# Substitutions in a minibinder against a HIT domain protein

Target, a HIT domain-containing protein from Planctomycetota: MAEADCPLCQAIAAGYAADTLVWEFPHSLAILGPWQYYHGYCVLISKTHARELNRLPAKVRRDYLEEMSVLADAVESAFAPRKLNIESLGNVVPHLHWHLFPRYETDADHLKAVWLALDAAERDPARKTALQTGLTPREVTIARLQAALRERIGS

Starting minibinder, 73 residues: MRRRSRRQPAPERLRRLLKRLRRQLRRSGGPDSGEAWFIIWWLERAIRNLNRRRRRRSRGSSRSRDRRRSRRR

Modelled complex:
């Protein structure tokens, strides 16, 4: 898939709405995802158009992996989830990105993959709305993540 | 200055990508690609942002630049 045809490349080039950007790393963009039922759910999107980790230049790959770990630390520090599910998929859009789904025991389904709930919600408007509703407004959630990131990165 | 094309994709391009992605998901039989739903959501926000920027530029003071070109009768 060429960059011109890649939805993620083009969304990056278009810029991002203020209610999505968490942090811009040297090699990736952290955005606050739509399903805030998983409080603090982020997506880390590679700035490099590559389908696989092993195809990144070694330094870019190391830095990209470190950026994912730093974001994970911030999510853990800010929201104290029981577990963080970090998933690299990309079957539909083969451009590297990580889903960081915080899991909490208040979710009855926390032992199951989130995609089961997301797939079920596609035909259930009430459930779809619930999955997109977070504990706090998106701006507040972003500000908490940014504070945790500043503390970890030191600026 | 001329080489800023990457920063300003036309909203029409994003809309075509969005339509293609939605068609692909319909062919797969539904939402088993919930990951693609995040991409659709983010594309829609990007399109809104570009449209907002274009409306502000077209309404802003359009003096200076070059006034003689923008129109032909």
């Amino acid at each position: 898939m060429a960059e011109a045809d890649c939805p993620l490349c083009q969304a990056i080039a278009a810029g991002y709405a203020a209610d999505t950007l968490v942090w811009e790393f040297p090699h990736s963009l952290a955005i606050l995802g739509p399903w805030q039922y998983y409080h603090g759910y982020c997506v880390l999107i590679s700035k490099t158009h590559a389908r696989e980790l092993n195809r990144l230049p070694a330094k870019v790959r190391r830095d990209y992996l470190e950026e994912m770990s730093v974001l994970a630390d911030a999510v853990e520090s800010a929201f104290a989830p029981r577990k963080l599910n970090i998933e690299s998929l990309g079957n539909v859009v083969p451009h590297l990105h990580w889903h960081l789904f915080p899991r909490y025991e208040t979710d009855a389904d926390h032992l199951k993959a989130v995609w089961l709930a997301l797939d079920a919600a596609e035909r259930d408007p009430a459930r779809k709305t619930a999955l997109q509703t977070g504990l706090t407004p998106r701006e507040v959630t972003i500000a908490r993540l940014q504070a945790a990131l500043r503390e970890r990165i030191g600026s | 200055m001329r080489r800023r094309s990457r920063r300003q994709p036309a909203p029409e391009r994003l809309r075509r990508l969005l339509k293609r992605l939605r068609r692909q998901l319909r062919r797969s039989g539904g939402p088993d690609s919930g990951e693609a739903w995040f991409i659709i959501w983010w594309l829609e926000r990007a399109i809104r942002n570009l449209n907002r920027r274009r409306r502000r530029r077209s309404r802003g003071s359009s003096r200076s630049r070059d006034r003689r070109r923008s129109r032909r009768r």

The site combines a hydrophobic patch (target Leu8, Ile12, Ile31, Val43 and Ile45) with a loop spanning Leu89 to Val93 and the nearby His97 and His99. Helix 2 of the binder covers this surface, while helix 1 lies against the target's N-terminal helix.

All structures and binding effects described here are computed, not measured. Each candidate is compared with the parent sequence, the best design up to that point, which changes only where stated.

## Helix 1 and the start of helix 2

With L25F, predicted binding holds steady. Leu25, in binder helix 1, only grazes target Val92, whereas the larger phenylalanine reaches target Glu122. Elsewhere, binder Arg13 loses its hydrogen bond to the backbone of target Ala4, and the exchange brings no evident benefit.

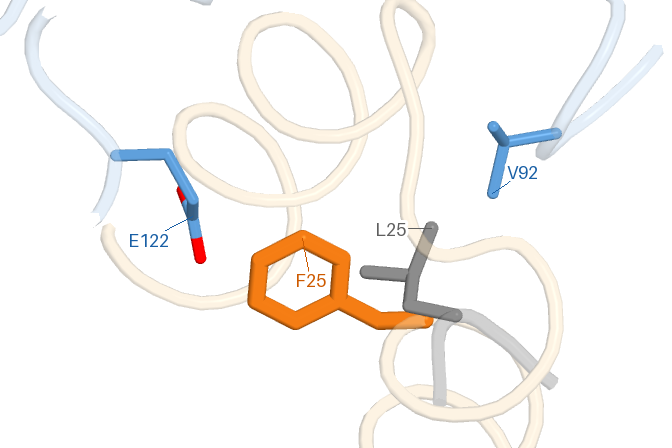
L25F beside target Val92 and Glu122, with the old side chain gray, the new one orange and target residues blue. Throughout, dashed lines are the polar contacts of just the one model drawn; some don't hold up in repeat predictions, and the text doesn't count them.

For L21M/P31L, modelled binding is essentially unchanged. Binder Leu21 brushes target Val92 and Val93, while the flexible methionine settles against target Pro7. At the start of helix 2, Pro31 rests on target Glu122, but leucine finds no stable partner, so a contact gained may offset one lost.

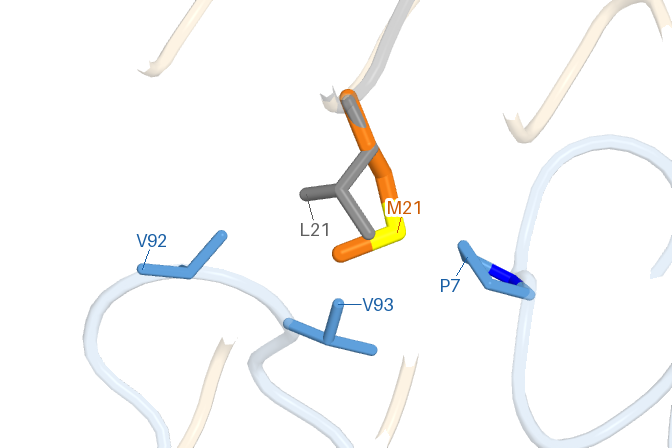
L21M with target Pro7, Val92 and Val93.

L21H/Q24G is predicted to maintain affinity. Histidine also reaches target Pro7, and glycine gives up the marginal contact of binder Gln24 with target Val92. Tolerance of both methionine and the more polar histidine suggests that position 21 is not a demanding hydrophobic site.

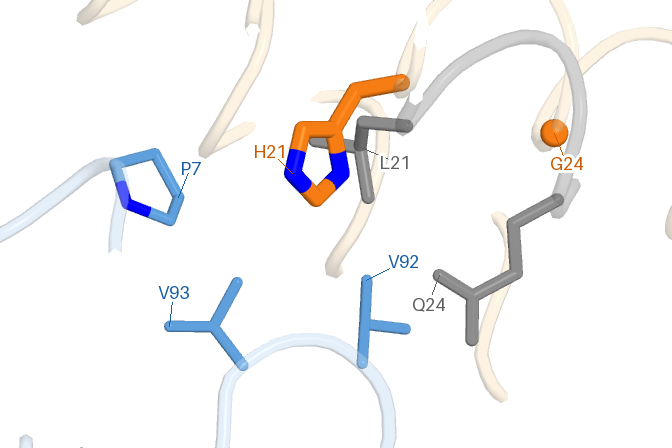
L21H/Q24G with target Pro7, Val92 and Val93.

## The target histidines

The E35D mutant is expected to bind more tightly than the parent sequence. Glu35, in binder helix 2, hydrogen-bonds to target His97, His99 and the Gly90 backbone, and lies against Leu89, His99 and Trp115. Aspartate keeps those hydrogen bonds and the Leu89 contact while shedding the other packing. Being one methylene shorter, it may fit this polar recess more easily. E35D is carried forward.

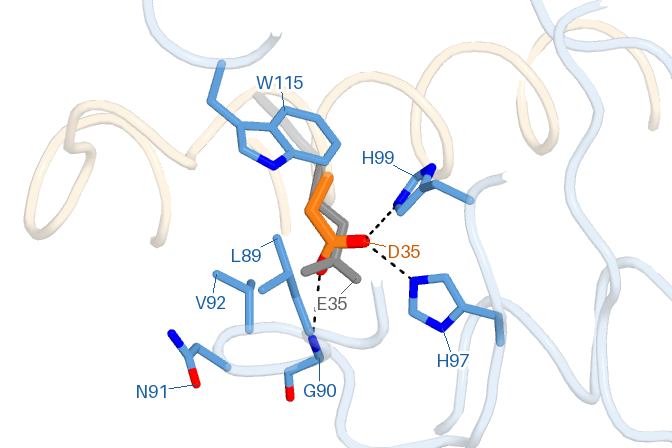
E35D among target Leu89, Gly90, His97, His99 and Trp115.

D35N gives no appreciable change in predicted affinity. Of the aspartate's hydrogen bonds, the neutral amide retains only that to target His99, although it packs against Leu89, His99 and Trp115. Since asparagine matches aspartate, which outperforms glutamate, length seems to matter more here than charge or a complete hydrogen-bond network.

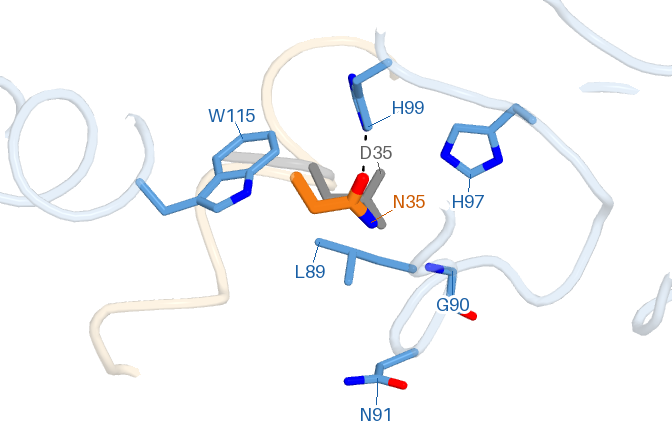
D35N among target Leu89, Gly90, His97 and His99.

## The contact face of helix 2

W41S reduces modelled target engagement. The indole of binder Trp41 spans target Thr20, Gly33, Pro34 and Arg138, whereas serine reaches only Pro34. Binder Phe38, Leu43 and Leu50 also each lose a contact, despite some gains elsewhere. The broad ring probably both buries surface and helps seat the helix.

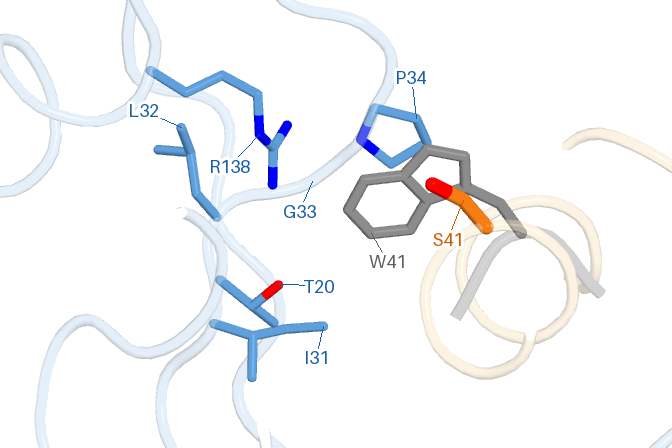
W41S with target Thr20, Gly33, Pro34 and Arg138.

With D32Q, binding is predicted to stay level. Binder Asp32 makes only glancing contact with target Asn91, and glutamine has no persistent partner. The negative charge appears to contribute little in this parent sequence.

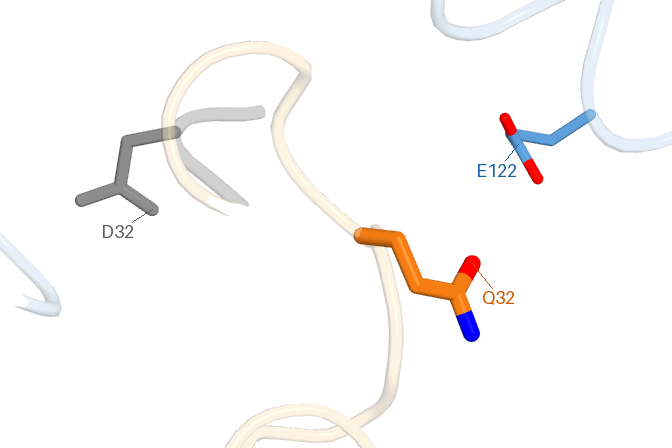
D32Q near target Glu122, with the old binder superposed on the new pose.

For W37R/L43V, computed affinity is higher. Binder Trp37 lies against target Trp35 and Glu122; arginine preserves both contacts and adds a salt bridge to Glu122. Valine at binder position 43 meets target Pro7, as leucine does. The charge pair is a plausible source of the gain, but neither substitution is tested alone. Both enter the parent sequence.

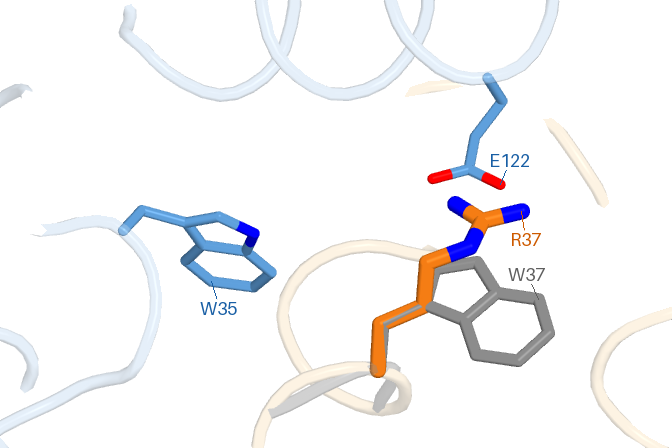
W37R with target Trp35 and Glu122.

W42F leaves predicted affinity about where it is. Binder Trp42 sits among target Leu8, Ala11, Ile12, Tyr16, Ile31 and Ile45, and also touches and hydrogen-bonds to Thr20. Phenylalanine keeps all these partners except Thr20. The hydrophobic ring therefore seems more important than the indole's hydrogen bond.

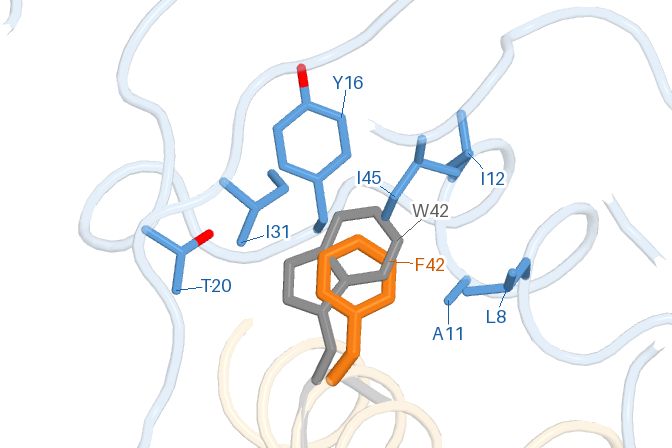
W42F among target Leu8, Ile12, Tyr16, Thr20, Ile31 and Ile45.

## The target's N-terminal helix and the Leu89 loop

The L17W/G34V mutant should bind less well than the parent sequence, according to the prediction. Leu17 in binder helix 1 contacts target Asp5 and Gln10, while tryptophan meets Pro7 instead, and binder Val43 loses its own contact with Pro7. In helix 2, valine packs against target Trp35, Trp115 and Leu118, where Gly34 scarcely reaches the two tryptophans. Added bulk at either position could disturb how the helices sit, and their effects cannot be separated.

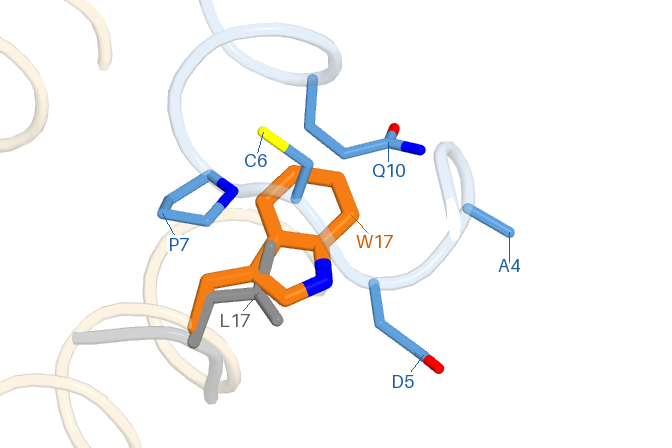
L17W beside target Asp5, Pro7 and Gln10.

D35E/I39R causes a large loss of predicted affinity. The complex is no longer modelled with confidence, so no new contacts can be assigned. In the parent sequence, binder Asp35 engages the target histidines and Ile39 rests on target Leu8 and Val93. Glutamate is compatible with the starting complex, which points to arginine, a long charged residue in a nonpolar site, as the likelier cause.

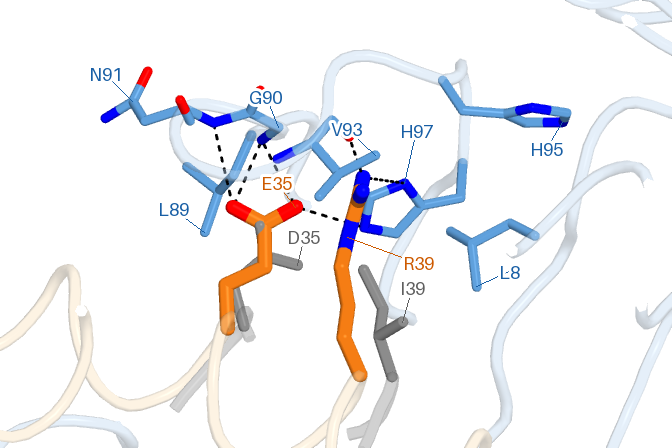
D35E/I39R with target Leu8, Gly90, Val93 and His97.

The modelled effect of P31G on binding is negligible. In this parent sequence, binder Pro31 only skims target Trp115, Leu116 and Asp119, and glycine makes no lasting contact. There appears to be little packing to lose.

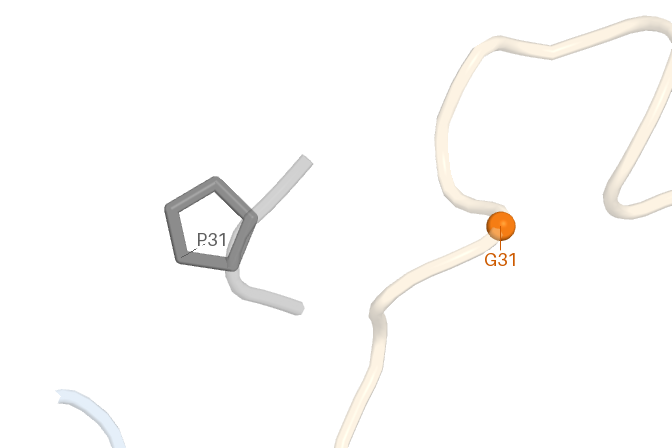
P31G, with the old binder superposed on the new pose and no target residue near enough to draw.

## The hydrophobic patch and its borders

With S33A/W42F, predicted binding improves. Alanine removes the faint contact of binder Ser33 with target Asp119, and Phe42 again fills the hydrophobic patch without reaching target Thr20. Binder Pro31 gains packing on target Leu89, and Asp35 on His97, although binder Arg20 loses its salt bridge to target Asp5.

Because W42F alone is neutral on the same parent sequence, the gain appears to require S33A, alone or in combination. Alanine's own contacts do not explain it, though its greater helix propensity might. Both substitutions are retained.

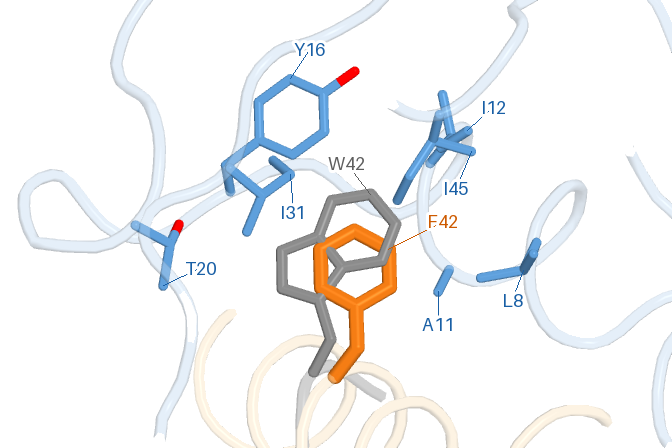
W42F with target Leu8, Ala11, Ile12, Tyr16, Ile31 and Ile45.

For P31G in this new background, computed binding is steady. Binder Pro31 now packs against target Leu89 and Trp115, which glycine hardly reaches. Even this closer proline contact seems dispensable.

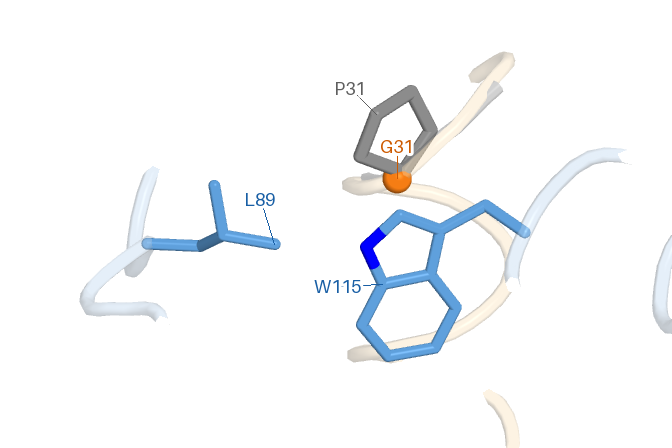
P31G beside target Leu89 and Trp115.

L17I is expected to preserve affinity. Isoleucine meets target Asp5, Pro7 and Gln10, just as binder Leu17 does in this parent sequence. Nearby, binder Arg13 trades a hydrogen bond to target Gln10 for one to the Ala4 backbone. An aliphatic residue of equal size apparently serves equally well.

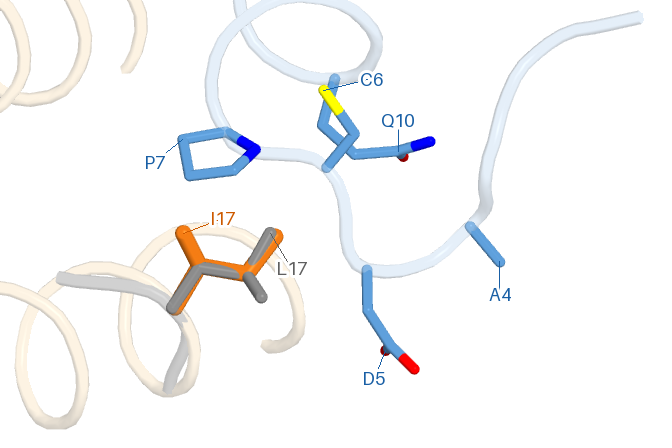
L17I beside target Asp5, Pro7 and Gln10.

The R37W/I39Y mutant is predicted to bind more weakly than the parent sequence. Tryptophan keeps the contacts of binder Arg37 with target Trp35 and Glu122 and adds Lys128, but forfeits the salt bridge. Tyrosine keeps those of binder Ile39 with target Leu8 and Val93, extends to Val92 and hydrogen-bonds to His97, against which binder Asp35 no longer packs. The lost charge pair, crowding near the histidine, or both may outweigh the added contacts.

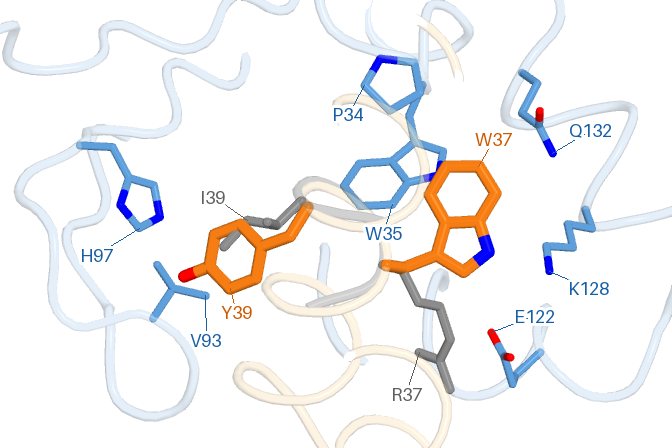
R37W/I39Y with target Trp35, Val93, His97, Glu122 and Lys128.

Q8R/P31G yields no clear change in predicted affinity. Gln8, in the binder's N-terminal loop, has no stable target contact, and arginine only brushes target Ala13 and Ala14. Gly31 again loosens the packing on target Leu89 and Trp115. Both positions appear peripheral.

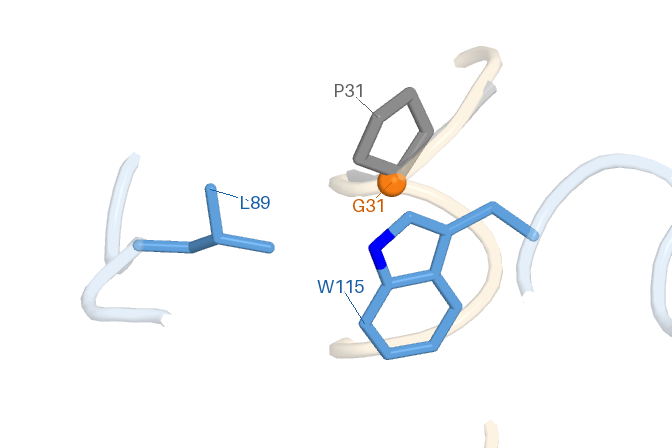
P31G with target Leu89 and Trp115.

## The complete interface

The best design carries S33A/E35D/W37R/W42F/L43V, all in helix 2. It is predicted to bind far better than the starting minibinder, with a confidently modelled interface.

Final sequence: MRRRSRRQPAPERLRRLLKRLRRQLRRSGGPDAGDARFIIWFVERAIRNLNRRRRRRSRGSSRSRDRRRSRRR

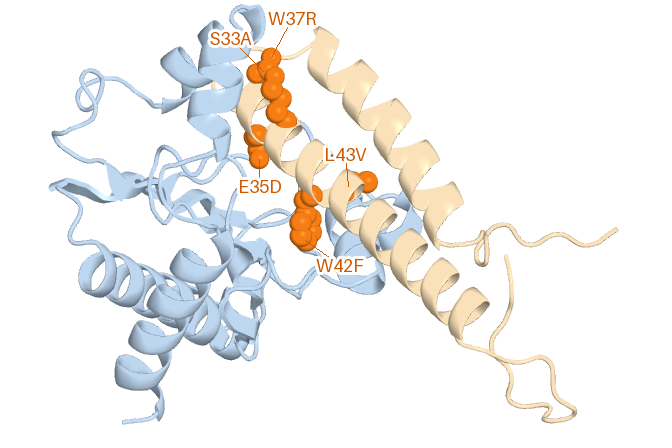
The final complex, with the target pale blue, the binder pale orange and side chains that differ from the start shown as orange spheres.

The predictions favor an interface carried by binder helix 2. Position 35 suits a short polar residue, aspartate or asparagine, facing target His97 and His99. Position 41 favors a broad ring over target Gly33 and Pro34, and position 42 accepts either tryptophan or phenylalanine in the hydrophobic patch. Binder Phe38, never varied, adds packing against target Pro34, Trp35, Val43, Ile45 and His99.

With support only from paired substitutions, the predictions also favor arginine at binder position 37 opposite target Glu122, a compact hydrophobic residue at 39 against target Leu8 and Val93, and alanine at 33. Leucine or isoleucine suits position 17 on the target's N-terminal helix, while binder positions 8, 21, 24, 25, 31 and 32 tolerate the changes tried.

The clearest change to avoid is shrinking binder Trp41 to serine. Arginine or tyrosine at 39, and added bulk at 17 or 34, also warrant caution, although each appears only alongside another substitution. Additional contacts do not reliably raise predicted affinity, and this target appears to favor side chains matched in size and polarity to their sites.